Scientist: The target is ribosome-binding factor A from Polyangiaceae.

Target sequence: MGKDRSRSRAGARSGVDADSLFGGTAARKAQRKERQLCRQVQEAVSDALAALRDDVLQDVWVMDVEPAPDASRLAVIVRGGPSSPPDEVVARLERVAGYVRSEVAAAITRKRAPTLTFQVLPPEVAP

Starting nanobody, numbered sequentially along the chain: QVQLVESGGGLVQAGGSLRLSCAASGFTFSSNIMYWYRQAPGKEREWVAAILMSGSRTRYADSVKGRFTISRDNAKNTVYLQMNSLKPEDTAVYYCNVNALDESGKQRYYWGQGTQVTVSA

The two are predicted to dock like this:
Amino acid sequence: MGKDRSRSRAGARSGVDADSLFGGTAARKAQRKERQLCRQVQEAVSDALAALRDDVLQDVWVMDVEPAPDASRLAVIVRGGPSSPPDEVVARLERVAGYVRSEVAAAITRKRAPTLTFQVLPPEVAP
Amino acid sequence: QVQLVESGGGLVQAGGSLRLSCAASGFTFSSNIMYWYRQAPGKEREWVAAILMSGSRTRYADSVKGRFTISRDNAKNTVYLQMNSLKPEDTAVYYCNVNALDESGKQRYYWGQGTQVTVSA
């Protein structure tokens, strides 16, 4: 049987891994918080757009929200209705961008709201 | 000023492959979704593919799924379209597209000049 010294030392080295002592757990927590922020923003943008009396924007679906590049600047990825060209959706969103950003800032209860950009995907047209 | 320059088009036999490139400048490339569109003669311009900022998420029109692959190199400010198993129906001018901020801070769509792809039977 091999010496317990080598098993003890291997165990001690494995007992001092990055996940238990360093930023591994903190990095995962930060990722979860960022994902939660993105979901909160997605919901807030969806609610803000649904409250508008704009026929194009009422058909907009918020597909996703992603860091671009980080949590201080988020890309809001949307799709318009089947008869709404993406450039018209962009024009309508630009007219209400200030309102939407204000509603998001109020909804997420943070002192520093992220800046938002809008990225409009083309409509999907079923064959 | 935003510039998009497509290249890599040409004549190819059905079943063949082409790789298109789009060199981009004048905006923060890594913070924007990049798109490919195409326009066949006498038809409206149609969306082909999109690639999100990191390059790990992609979307495709049903007509090209499984045959075309969009990719990007954020270090080179370049987006690519690998087109395999080409069909005569893929014959079109292919355009690179971005929705980016202009100098006044407004988002606008920008288009390249296009590159011709011709697929012969």

Colleague: Every structure and outcome here comes from a computed prediction rather than a measurement.

Scientist: Is the binder with Leu101→Pro better, worse or the same as the starting design?

Colleague: Better, by prediction. The starting design has no reliable placement on the target, and even now the binder's Pro101, in CDR3, makes no lasting contact. Proline restricts the backbone, so it may help by shaping the loop. This becomes the baseline.

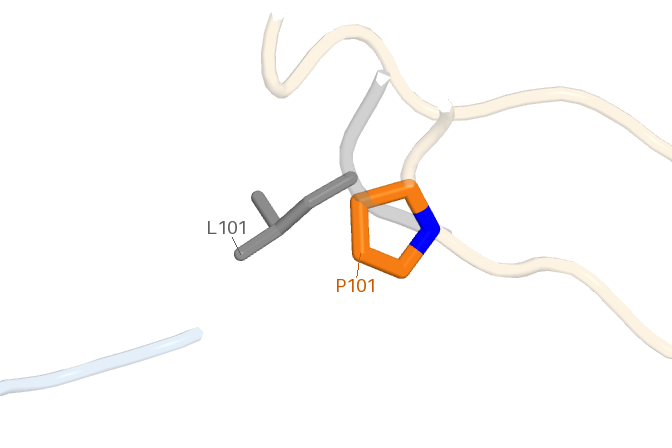
Leu101→Pro, with no target residue near enough to draw; close-ups show old side chains in gray, new ones in orange and target residues in blue. Throughout, dashed lines are the polar contacts of just the one model drawn; a bond that most other predictions lack is treated as absent in the text.

Scientist: Does Asn32→Gln make it a worse binder than the baseline?

Colleague: No, it is predicted to bind better, and it carries forward. Both amides at this CDR1 position hydrogen-bond to the target's Gln119. The binder's Ser31 and Ser54 gain backbone hydrogen bonds to Gln119 and Glu66, while its Leu52, Met53 and Gln107 lose some packing. The longer side chain may let the loops settle differently.

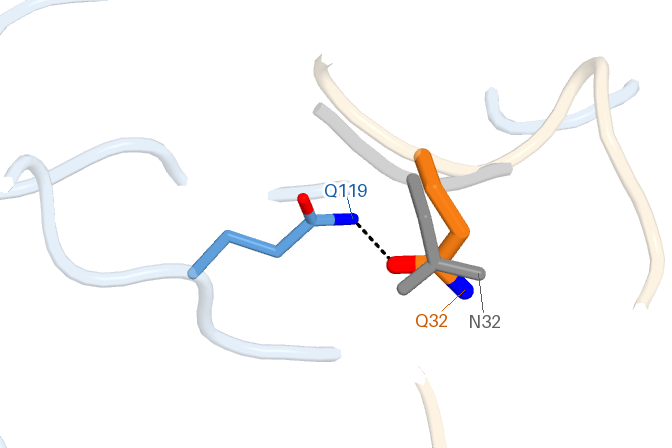
Asn32→Gln with the target's Gln119.

Scientist: Weaker or stronger with Ile33→Val?

Colleague: Much weaker in the model, so Ile33 stays. This CDR1 residue rests against the target's Ile77 and Gln119, and makes a backbone hydrogen bond to Gln119. With valine, the binder cannot be placed reliably. With the present neighbours, the extra carbon may be needed to fill that space.

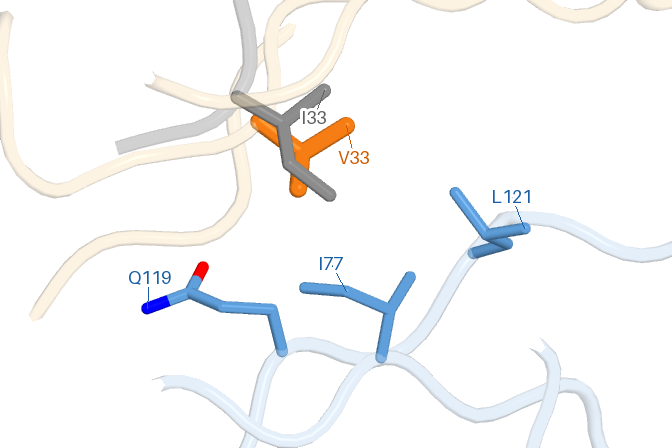
Ile33→Val with the target's Ile77, Gln119 and Leu121.

Scientist: Rank Lys106→Arg against the baseline. Which binds more strongly?

Colleague: Neither; their predictions look equivalent. This exchanges one positive side chain for another in CDR3, and neither keeps hold of the target. The baseline retains lysine.

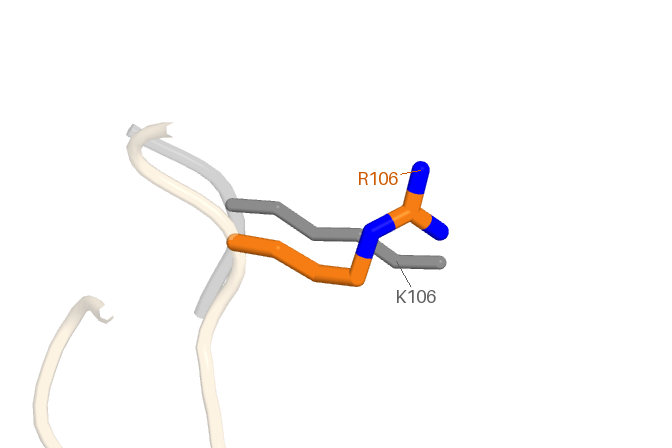
Lys106→Arg, with no target residue close enough to show.

Scientist: Is Leu52→Trp + Met53→Pro better, worse or the same?

Colleague: Better, as modelled, and both CDR2 mutations are kept. Leu52 lies against the target's Asp64 and Glu66. Tryptophan hydrogen-bonds to Asp64 and spreads over Glu66, Ile77 and Leu121, which suits a patch where acidic and hydrophobic residues meet. Pro53 touches Ala68, giving up methionine's backbone hydrogen bond to Glu66 and its packing on Ala75, Ile77 and Gln119.

Elsewhere, the binder's Ser56 and Gln107 gain hydrogen bonds to Glu66 and Glu94, while its Ser31, Tyr35 and Tyr37 lose contacts. This step cannot divide the credit between the mutations.

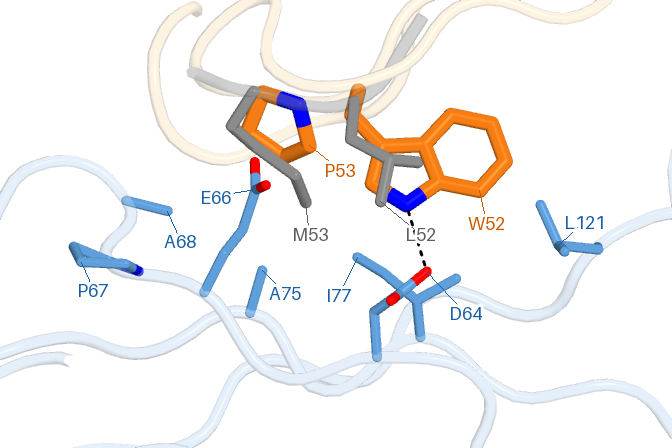
Leu52→Trp + Met53→Pro with the target's Asp64, Glu66, Ala68, Ile77 and Leu121.

Scientist: Is binding worse after Trp52→Leu + Tyr109→Phe?

Colleague: Yes, the prediction is far worse, with no dependable binding position, so both are dropped. Leucine lacks tryptophan's broad ring and its hydrogen bond to the target's Asp64. The binder's Tyr109, in CDR3, only grazes Pro86 and Asp87. That makes position 52 the likelier cause, though the mutations are not separated.

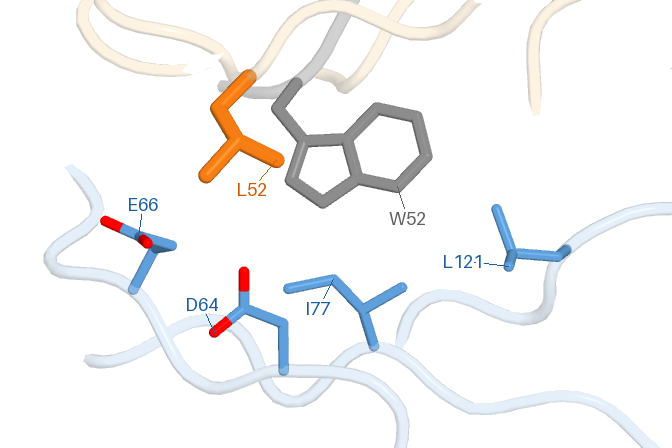
Trp52→Leu with the target's Asp64, Glu66, Ile77 and Leu121.

Scientist: Weaker or stronger with Trp52→Phe?

Colleague: Weaker, by prediction, so tryptophan remains. Phenylalanine still covers the target's Glu66, Ile77 and Leu121, but has no ring NH to donate to Asp64. The binder's Tyr35, Tyr37 and Trp47 gain packing near the target's C-terminus without making up the difference. I infer that tryptophan's hydrogen bond matters alongside its bulk.

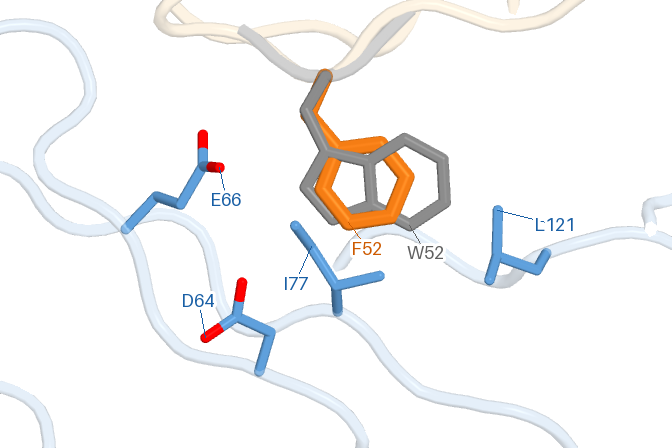
Trp52→Phe beside the target's Asp64, Glu66, Ile77 and Leu121.

Scientist: How does Tyr35→Ser + Arg59→Lys rank against the baseline?

Colleague: They look equivalent in the model, and the baseline stands. In CDR1, Tyr35 packs against the target's Pro122 and Val125, whereas serine just brushes Leu121. In CDR2, Lys59 keeps arginine's contact with Val125 and adds hydrogen bonds to the backbone of Ala126 and Pro127. Smaller gains and losses occur elsewhere, so the changes may cancel out.

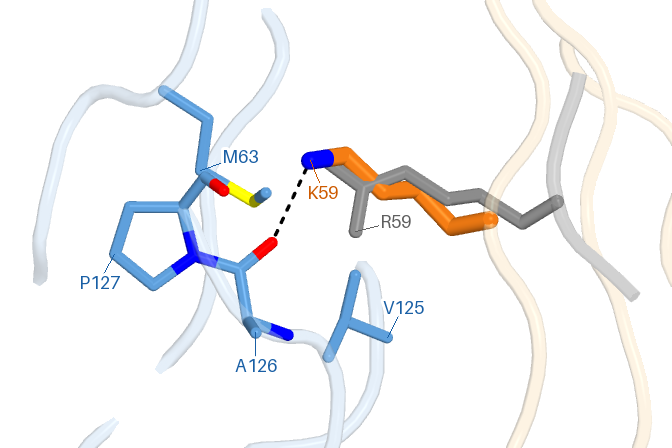
Arg59→Lys with the target's Met63, Val125, Ala126 and Pro127.

Scientist: Is Ser54→Glu better, worse or the same?

Colleague: Far worse, computationally, and it is discarded. The binder's Ser54, in CDR2, hydrogen-bonds to the target's Glu66 through both backbone and side chain. With glutamate, no trustworthy complex emerges, plausibly because a small hydrogen-bond donor gives way to a longer side chain that repels Glu66.

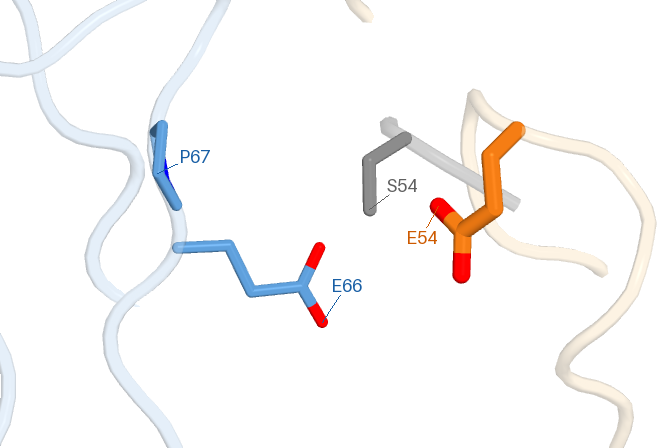
Ser54→Glu with the target's Glu66 and Pro67.

Scientist: Does Gln32→Asn + Trp52→Leu + Arg108→Lys + Tyr109→Phe bind worse than the baseline?

Colleague: Yes, it is expected to bind far worse, and none of it is kept. The binder's placement becomes uncertain again. In the baseline, its Gln32 bonds to the target's Gln119, Trp52 bonds to Asp64, Tyr109 makes only glancing contact, and Arg108 in CDR3 has no stable partner. The mutations at 52 and 109 already cause a large drop together, so this says little about the others.

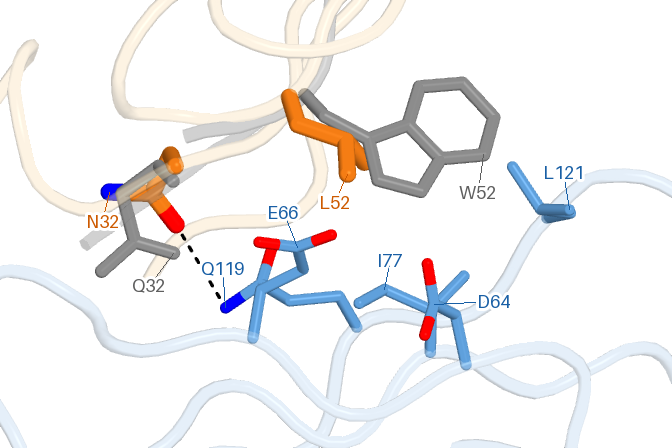
Trp52→Leu and Gln32→Asn with the target's Asp64, Glu66, Ile77, Gln119 and Leu121.

Scientist: Weaker or stronger with Pro53→Arg?

Colleague: Much weaker, as predicted, and proline stays. The binder's Pro53 sits against the target's Ala68; with arginine, the model finds no convincing arrangement. A positive charge might seem attractive near Glu66, but this spot may suit a nonpolar side chain, and proline may also steady CDR2.

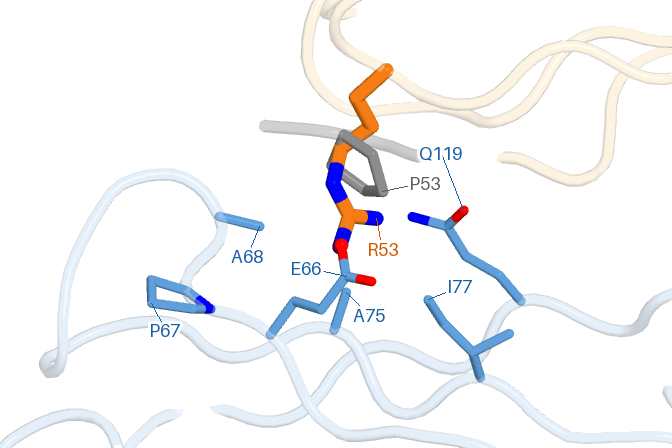
Pro53→Arg with the target's Glu66, Ala68, Ala75, Ile77 and Gln119.

Scientist: Which binds more strongly, Gln32→Asn + Ile33→Val + Arg57→Thr + Tyr109→Trp or the baseline?

Colleague: The variant appears stronger in the prediction and becomes the baseline. The binder's Asn32 keeps the hydrogen bond to the target's Gln119 and also packs against it. Val33 retains isoleucine's contacts and adds Leu121. In CDR2, Thr57 gives up arginine's salt bridge to Asp64 and only skims Glu66. Trp109 replaces a marginal contact with a hydrogen bond to Asp87 and packing on Pro122. The binder's Tyr35, Tyr37 and Trp47 also gain packing on Leu121, Glu124 and Ala126.

No single mutation can take the credit. Valine alone at 33 is strongly unfavorable in the earlier design, so its effect seems to depend on its surroundings, which now include Trp52.

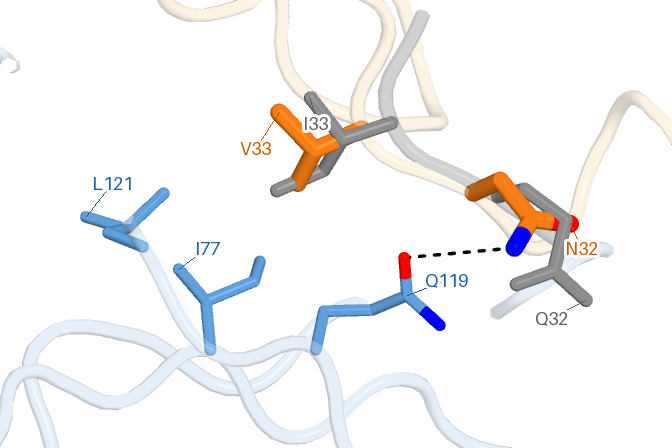
Ile33→Val and Gln32→Asn with the target's Ile77, Gln119 and Leu121.

Scientist: Is Ser31→Tyr + Ser54→Val + Ser56→Gly + Lys106→Phe better, worse or the same?

Colleague: Far worse in the model, so the baseline holds. In CDR1, Tyr31 keeps serine's hydrogen bond to the target's Arg73 and packs against it, but loses the bond to the Ala68 backbone. In CDR2, Val54 and Gly56 remove the hydroxyls that bond to Glu66, although the backbone bond from position 54 survives. Phe106 loses lysine's faint contact with Glu94, and the binder's Tyr37 lets go of Glu124. Stripping Glu66 of partners is a plausible cause, but it is not isolated.

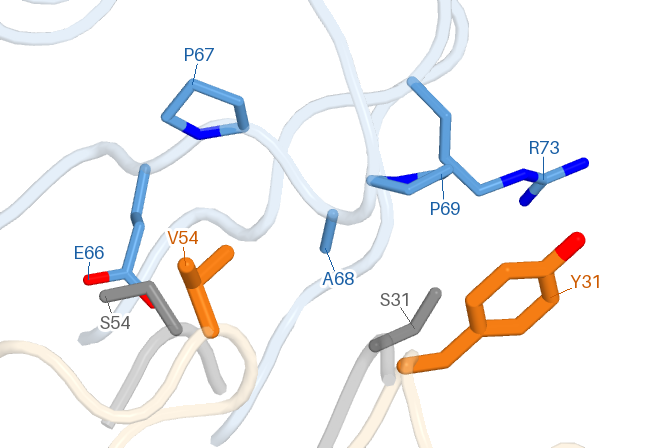
Ser31→Tyr and Ser54→Val with the target's Glu66, Ala68 and Arg73.

Scientist: Is it a worse binder after Val33→Ser + Trp109→Lys?

Colleague: Yes, predicted binding is far worse, and neither is adopted. Ser33 keeps the backbone hydrogen bond to the target's Gln119 but loses valine's packing on Ile77, Gln119 and Leu121. The binder's Asn32 stops packing on Gln119 too. Lys109 forms a salt bridge with Asp87 but loses tryptophan's contact with Pro122. The new charge pair apparently cannot replace the lost packing.

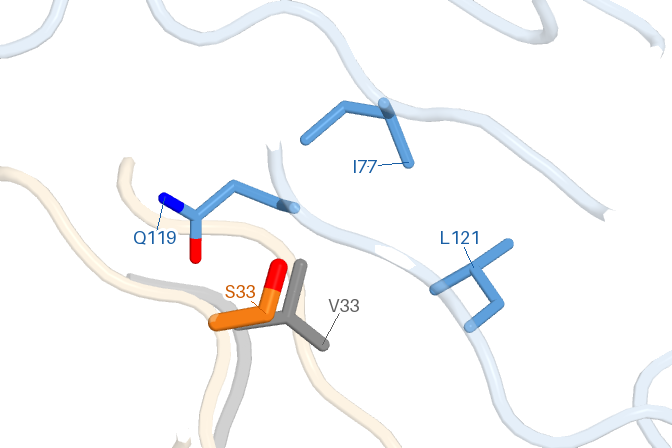
Val33→Ser with the target's Ile77, Gln119 and Leu121.

Scientist: Weaker or stronger with Trp52→Ser + Pro53→Lys?

Colleague: Much weaker, by prediction, and the binder sits differently on the target. Of tryptophan's partners, Ser52 keeps only the target's Leu121, losing Asp64, Glu66 and Ile77. Lys53 trades proline's contact, which in this baseline is Ile77, for packing and a salt bridge with Glu66. Again, a salt bridge does not appear to compensate for lost hydrophobic contact. The baseline is unchanged.

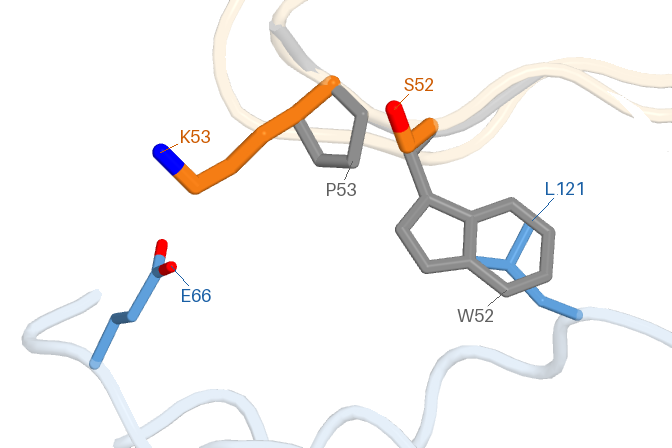
Trp52→Ser + Pro53→Lys, with the old binder laid onto the new pose, beside the target's Glu66 and Leu121.

Scientist: Which design comes out best overall?

Colleague: The baseline from the twelfth step, predicted to bind far better than the start, with a confidently modelled interface. It carries Ile33→Val + Leu52→Trp + Met53→Pro + Arg57→Thr + Leu101→Pro + Tyr109→Trp, and position 32 is back to asparagine.

Final sequence: QVQLVESGGGLVQAGGSLRLSCAASGFTFSSNVMYWYRQAPGKEREWVAAIWPSGSTTRYADSVKGRFTISRDNAKNTVYLQMNSLKPEDTAVYYCNVNAPDESGKQRWYWGQGTQVTVSA

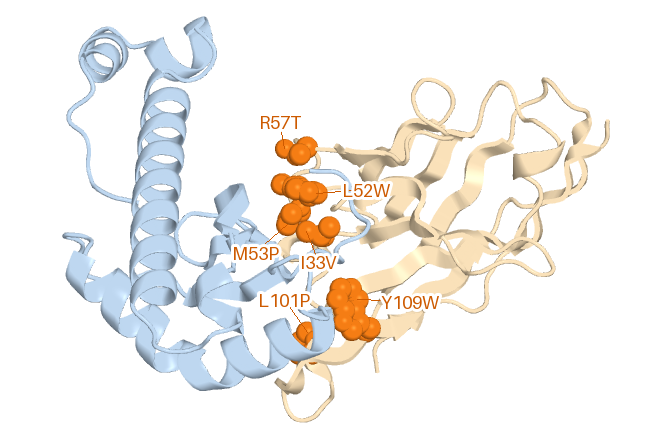
The whole final complex, with the target pale blue, the binder pale orange and side chains that differ from the start as orange spheres.

Scientist: So what does this target want from a binder?

Colleague: The predictions favor covering the target's Ile77 and Leu121 with hydrophobic side chains and supplying hydrogen bonds around them. On the binder, that means tryptophan at 52, which also reaches Asp64, proline at 53, and a branched nonpolar residue at 33, matched to its neighbours. An amide at 32 pairs with the target's Gln119, and small hydroxyl side chains at 54 and 56 suit Glu66.

Around that core, the binder's Ser31 meets Ala68 and Arg73, Gln107 meets Val90 and Glu94, and Trp109 spans Asp87 and Pro122. Its Tyr35 and Arg59, with framework Tyr37 and Trp47, hold the target's C-terminal tail, where some substitution seems tolerated. Proline at 101 is favored without direct contact.

The predictions argue against shrinking Trp52, putting a positive charge at 53 or a negative one at 54, and trading packing at 33 and 109 for polar side chains, though several of these lessons rest on combined mutations.